# Binder mutations against a DUF302 domain-containing protein

The target is a DUF302 domain-containing protein from Methylovirgula sp. 4M-Z18.

Target sequence: MTREIAMPFDGVIDAVSDALATKGFEIIASIDVQALMKNRVGAVIKPHTVLFACNPHLVWRALQIEGKVGPLLPINVIVREKQGEYIEIAIADPVSNECDIDDIRLRNVATGVRRLLEEVLNQLCPEETPHT

Starting binder: SKVEKRIRRLKKEIISVLRNSGEILSEKDLNRLEDLLAELTEIKEKNGLKEKTDDDLPKYDATLIMSKDPKENKKIKKAMIKALQQ

Computed backbone of the complex, before any changes:
């Protein structure tokens, strides 16, 4: 699930975190990929951060159903600068990772999470006429 | 048909749980609701009746799981009932 937004990268990280929080998602870890590439490989790339999110209430519900949380923990959120001032926000789809979702109840929880994450993206990038 | 009758019965049972539950759903009410939603999902998928809007029901359930706001829950229950009566 992907959106592009025209705003400074530093502001996008805060906006993503705030929007996730409105739907009960917390950032539990992050990776600064730009720093990682510079420090490990000496490569220079544009700003690129991976956020690891979860909704603790929904994770707890998943544990009660199956004891497996794979599709719900972590939710990977990628924030990276593309060309110029455009920032890409990409959120992993918890339903498309189906390797451990045999239980329909757990799949329904994952579907609910996907719909909440779609609302997060819509808060950040409201649907409108396609950018020209 | 048999399938349509079962779907109508499941929808009525879900609506009954929503109407009889407290403003903050108990664990028992959430368990019953989620079992009924899973049964509704299964019968629709097996019979090729799944619609994209059916995914709104899991979203509303997820909100009820995490919610601590009785007024918001009342709105979510109304939205679920409306979706089921469509």

All structures and binding outcomes here are computed, not measured.

## Variant 1

Q: What do E34Q and L37F in binder helix 2 do alongside D56K and M66L in helix 3?

A: The variant ranks far worse than the start, which remains the incumbent. Q34 trades a salt bridge to target R61 for a hydrogen bond, L66 loses target K23, and F37 hardly reaches the target. K56 gives up a salt bridge to target R115, and reversing that charge plausibly contributes.

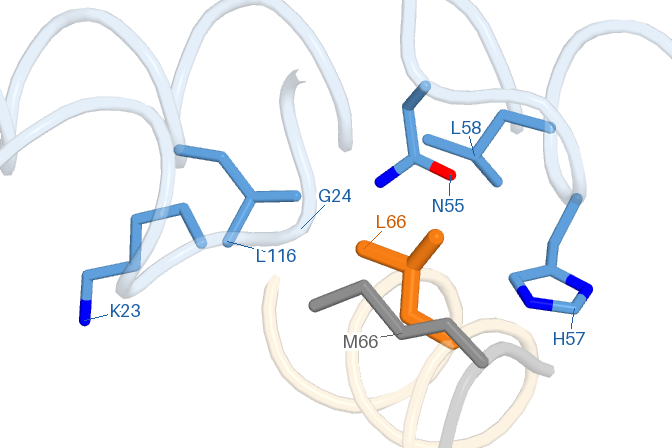
M66L near target K23, N55 and H57, with the old side chain gray, the new one orange and target residues blue. In every panel, a dashed line is a polar contact in that particular model; only those that persist from model to model count as bonds in the text.

## Variant 2

Q: How does D61H in helix 3 fare?

A: It is predicted to strengthen binding and becomes the incumbent. Neither side chain steadily touches the target, so direct contacts do not explain the gain.

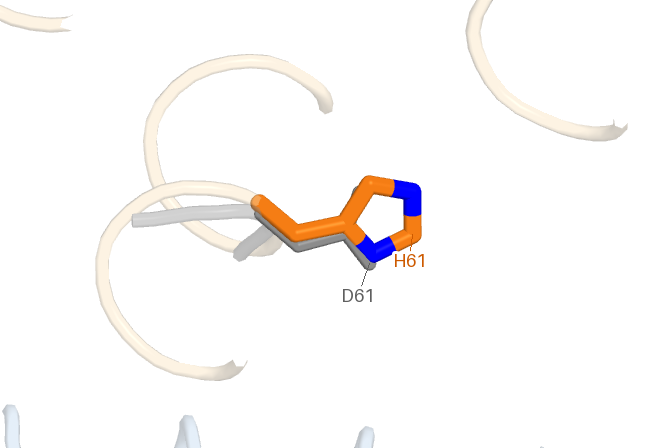
D61H, with no target residue close enough to draw.

## Variant 3

Q: What follows from K59R in helix 3?

A: The ranking is about the same, and K59 stays. Both long, positive side chains lie against target R115 and L116 and form a salt bridge with E119, which may make them interchangeable.

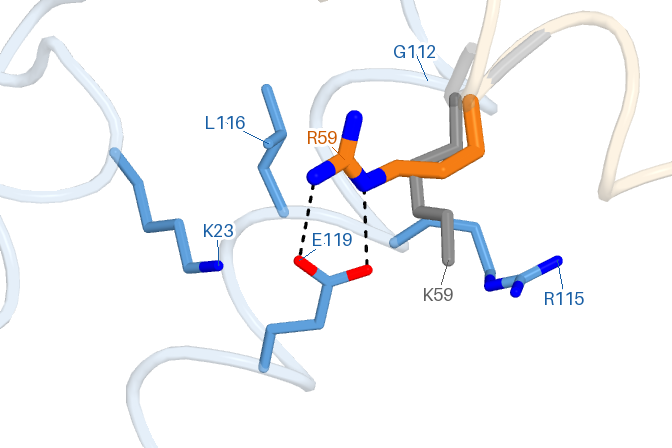
K59R near target R115, L116 and E119.

## Variant 4

Q: What about T41S and E45D in helix 2, with D56Y and M66V in helix 3?

A: This is expected to be a much weaker binder and is dropped. S41 loses the hydrogen bond to target N108, while D45 and Y56 lose salt bridges to target R107 and R115. Aspartate keeps its charge but may be too short. V66 contacts target H57 and L58, leaving K23.

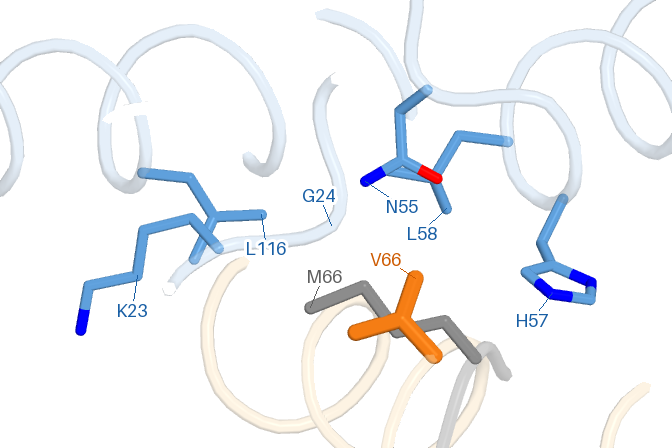
M66V near target K23, H57 and L58.

## Variant 5

Q: How does E34Q do when paired with P58F in helix 3?

A: The pair ranks higher, and both join the incumbent. Q34 hydrogen-bonds to target R61 and adds packing against target I65, while binder E27 gains a salt bridge to R61. F58 covers target N108 and T111, as proline did. Neither mutation is tested alone here.

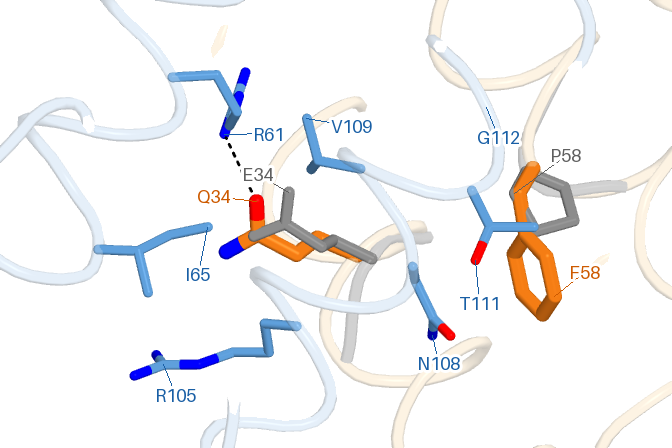
E34Q and P58F near target R61, I65, N108 and T111.

## Variant 6

Q: What happens with N31L and E45Q in helix 2, plus D55M and F58E in helix 3?

A: The variant ranks far lower and is discarded. No reliable complex is predicted. The replaced residues supplied a hydrogen bond to target R61, salt bridges to R107 and R114, and packing on N108 and T111, so several losses may combine.

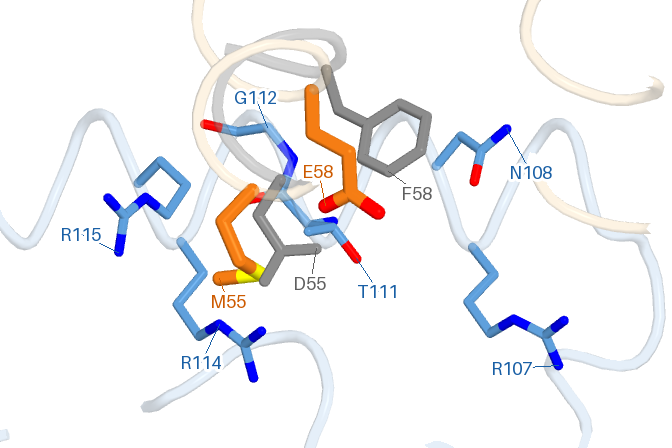
F58E and D55M, overlaid on the incumbent's pose, near target N108, T111 and R114.

## Variant 7

Q: What comes of L30Q and L37T in helix 2, with F58Y and T63L in helix 3?

A: Predicted binding is essentially unchanged, so the incumbent stands. Q30 remains peripheral, T37 makes a backbone hydrogen bond with target N108, and Y58 keeps phenylalanine's contacts. L63 settles against target L116, but binder A62 and M66 lose some partners, possibly offsetting the additions.

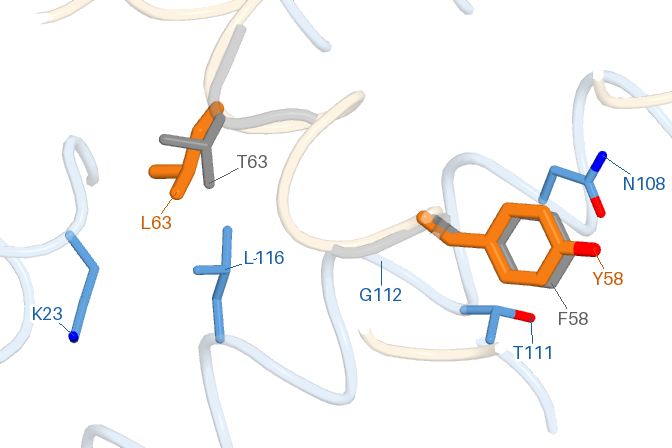
F58Y and T63L near target N108, T111 and L116.

## Variant 8

Q: How do L37F, A38F and E42Y in helix 2 fare with A62R in helix 3?

A: They rank far worse and are not kept. The binder's placement becomes uncertain. In the incumbent, A38 and E42 rest on target I104, and A62 on target L58 and G112. Bulky replacements for the two alanines may hold the helices away from the target.

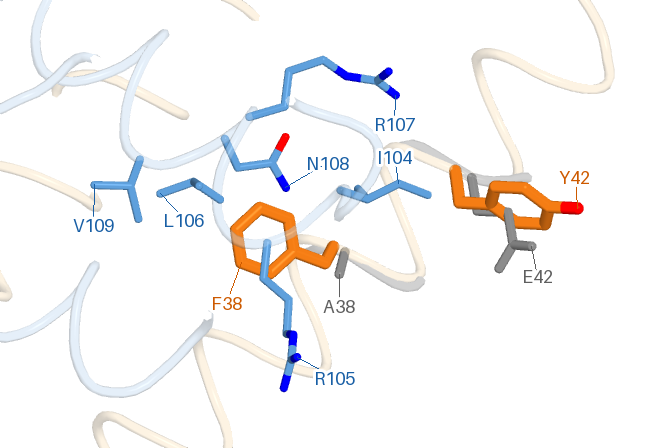
A38F and E42Y, overlaid on the incumbent's pose, near target I104, R105 and N108.

## Variant 9

Q: What is the effect of E42V in helix 2 and I65Y in helix 3?

A: They are predicted to weaken binding greatly and are dropped. No dependable pose emerges. Binder I65 had nestled against target H57, L58 and R61, where tyrosine may not fit, though changing E42 beside target I104 could also matter.

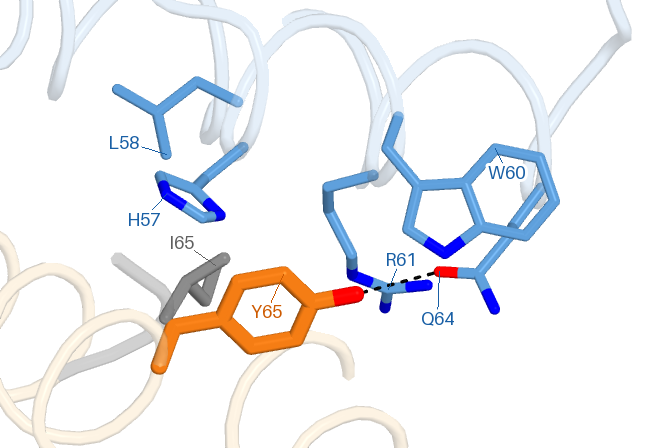
I65Y near target H57, L58 and R61.

## Variant 10

Q: What about K52P, T63E and I65T in helix 3, with N73S in helix 4?

A: The variant is predicted to bind better, and all four carry forward. P52 gains a backbone hydrogen bond with target R115, and binder D55 adds a salt bridge to it. E63 packs against target L116 despite the like charge of nearby E119. The smaller T65 retains target H57 and L58, while S73 makes no steady contact. The tighter hold on R115 may help, but no mutation is isolated.

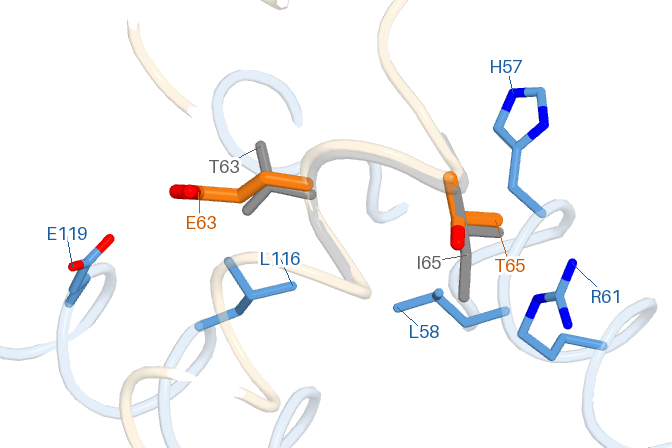
I65T and T63E near target H57, L58, L116 and E119.

## Variant 11

Q: What does A38N in helix 2 do?

A: It ranks far lower, so A38 stays. Asparagine trades packing on target I104 for R105 and hydrogen-bonds to target N108. Meanwhile, binder T41 loses its own bond to N108, and Q34 loses its packing. The larger polar group apparently disrupts its neighbours.

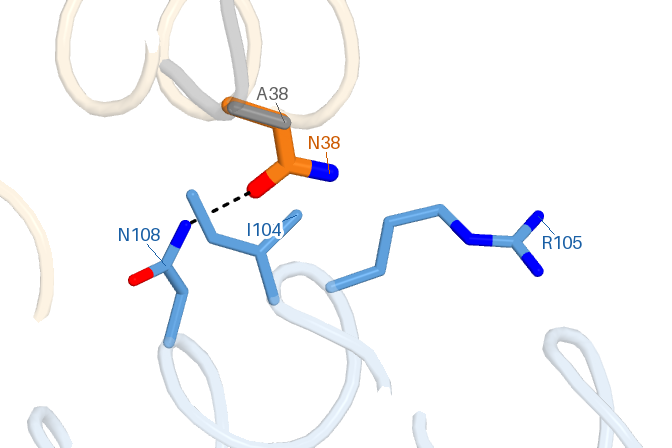
A38N near target I104, R105 and N108.

## Variant 12

Q: How do E27R, E42K and E45K in helix 2 combine with F58Y?

A: The result is expected to be a far weaker binder and is set aside. Its pose is unresolved. E27 and E45 had paired with target R61 and R107, so three acid-to-base swaps probably repel this arginine-rich surface. Y58 was tolerated in variant 7.

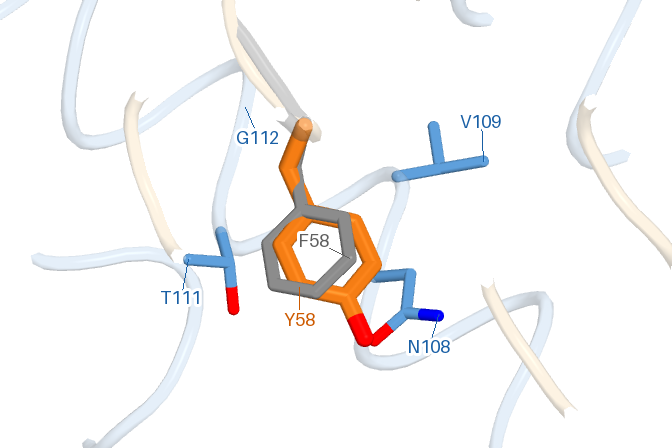
F58Y, overlaid on the incumbent's pose, near target N108 and T111.

## Variant 13

Q: What follows from M66Q in helix 3?

A: It ranks about level, and M66 stays. Glutamine keeps target H57 and replaces packing with hydrogen bonds to target N55 and the K23 backbone. Binder P52 and D55 lose bonds to target R115, perhaps cancelling any benefit.

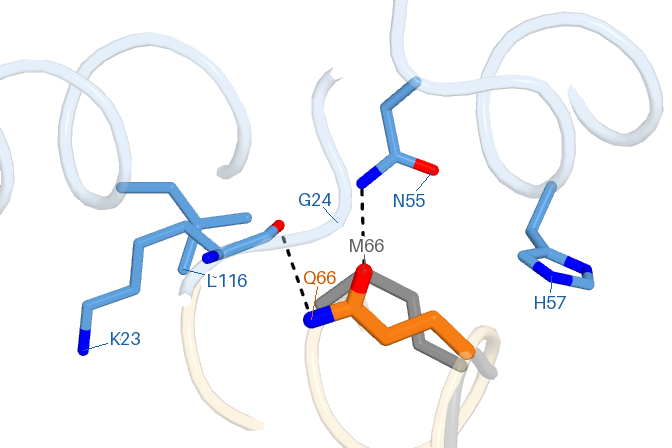
M66Q near target K23, N55 and H57.

## Variant 14

Q: What happens with E45L in helix 2 and K68L in a binder loop?

A: Predicted binding is much weaker, and neither is kept. No trustworthy complex is modelled. K68 only grazed target H57, so removing the salt bridge from E45 to target R107 seems the likelier cause.

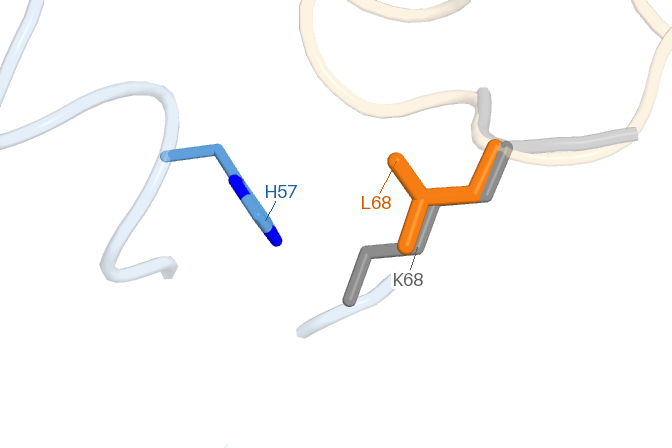
K68L, overlaid on the incumbent's pose, near target H57.

## Variant 15

Q: How do N31M and E45Q in helix 2 fare?

A: They rank worse, and the incumbent holds. M31 loses the hydrogen bond to target R61, and neutral Q45 loses the salt bridge to target R107. Both scarcely touch their former partners, suggesting that these arginines need polar or charged matches.

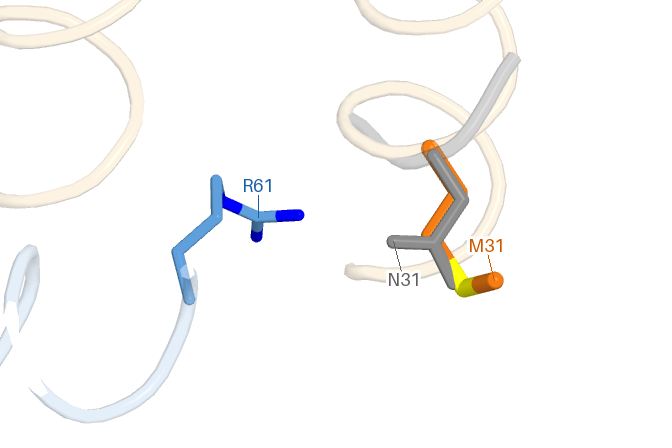
N31M near target R61.

## Variant 16

Q: What comes of E27L and A38S in helix 2?

A: The pair is predicted to bind worse and is dropped. Leucine cannot reproduce glutamate's salt bridge to target R61 or hydrogen bond to Q64. S38 only brushes target I104, where alanine packed. Either loss could be responsible.

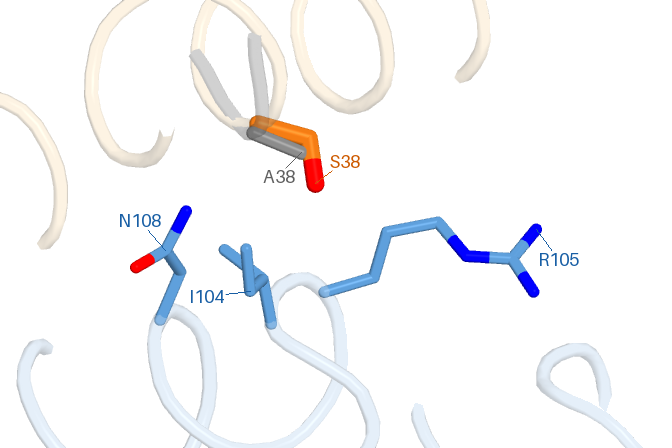
A38S near target I104, R105 and N108.

## Variant 17

Q: What does the reversion F58P in helix 3 do?

A: The ranking hardly moves, and F58 stays. Proline covers the same target residues, N108 and T111. An aromatic ring seems unnecessary, which hints that E34Q mattered more in variant 5, although the background has since changed.

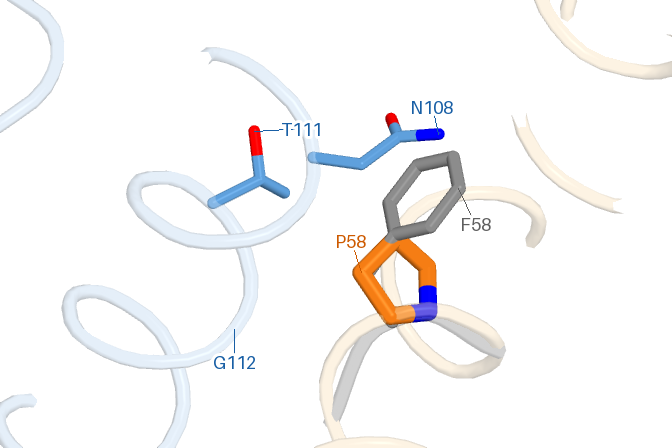
F58P near target N108, T111 and G112.

## Variant 18

Q: What about E45M in helix 2 with A62P in helix 3?

A: The variant ranks far lower and is discarded. It has no convincing pose. Methionine removes the charge facing target R107, and proline may distort the helix where alanine meets target L58.

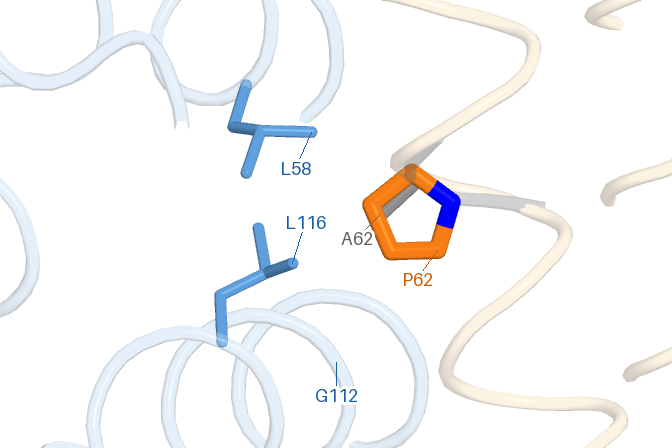
A62P near target L58, G112 and L116.

## Variant 19

Q: How do L30I and D35E in helix 2 fare with A62R and K68L?

A: They are predicted to bind much worse, leaving the incumbent in place. The complex is again uncertain. L30, D35 and K68 had little target contact, so crowding of target L58 by binder R62 is a plausible but unisolated cause.

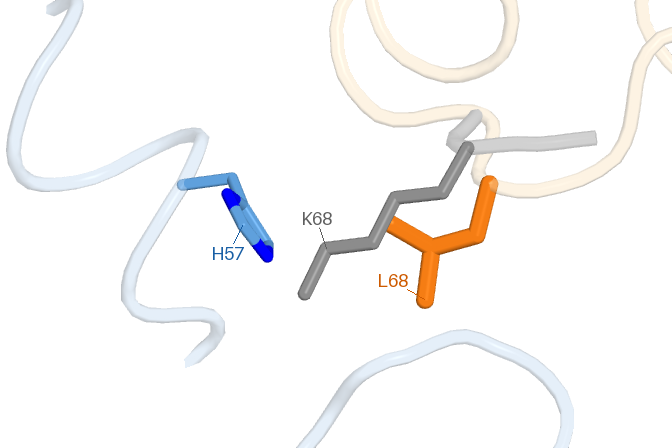
K68L, overlaid on the incumbent's pose, near target H57.

## The best design

Variant 10 is best overall, carrying E34Q, K52P, P58F, D61H, T63E, I65T and N73S. It ranks far above the start, with a confidently predicted interface.

Final sequence: SKVEKRIRRLKKEIISVLRNSGEILSEKDLNRLQDLLAELTEIKEKNGLKEPTDDDLFKYHAELTMSKDPKESKKIKKAMIKALQQ

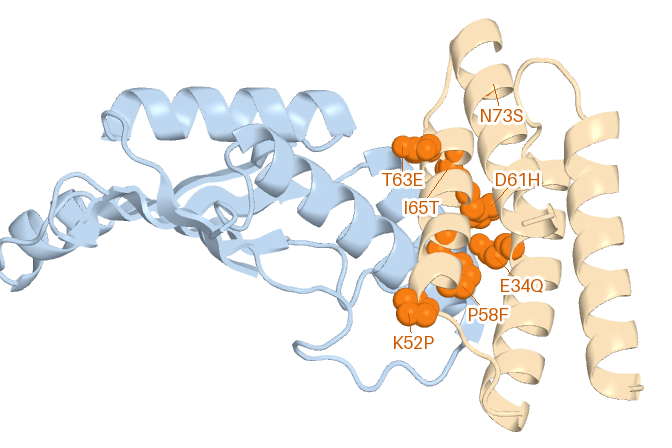
The final complex, with the target pale blue, the binder pale orange and side chains that differ from the start as orange spheres.

## What does this target want from a binder?

The predictions favor acidic and polar partners for the target's arginines. Binder E27, N31 and Q34 surround target R61, E45 reaches R107, and D55 and D56 engage R114 and R115. Binder T41 hydrogen-bonds to target N108, while a long, positive residue at binder 59 pairs with target E119.

They also favor compact packing: binder A38 against target I104, and A62 and T65 against target L58. Binder 58 tolerates proline or an aromatic ring, and 66 accepts methionine or glutamine. Histidine is favored over aspartate at binder 61, for unclear reasons.

The predictions argue against enlarging A38, putting arginine or proline at 62, and removing or reversing the acidic charges. Every variant altering E45 ranks lower, though each has other mutations too. Of these warnings, only A38N rests on a single mutation.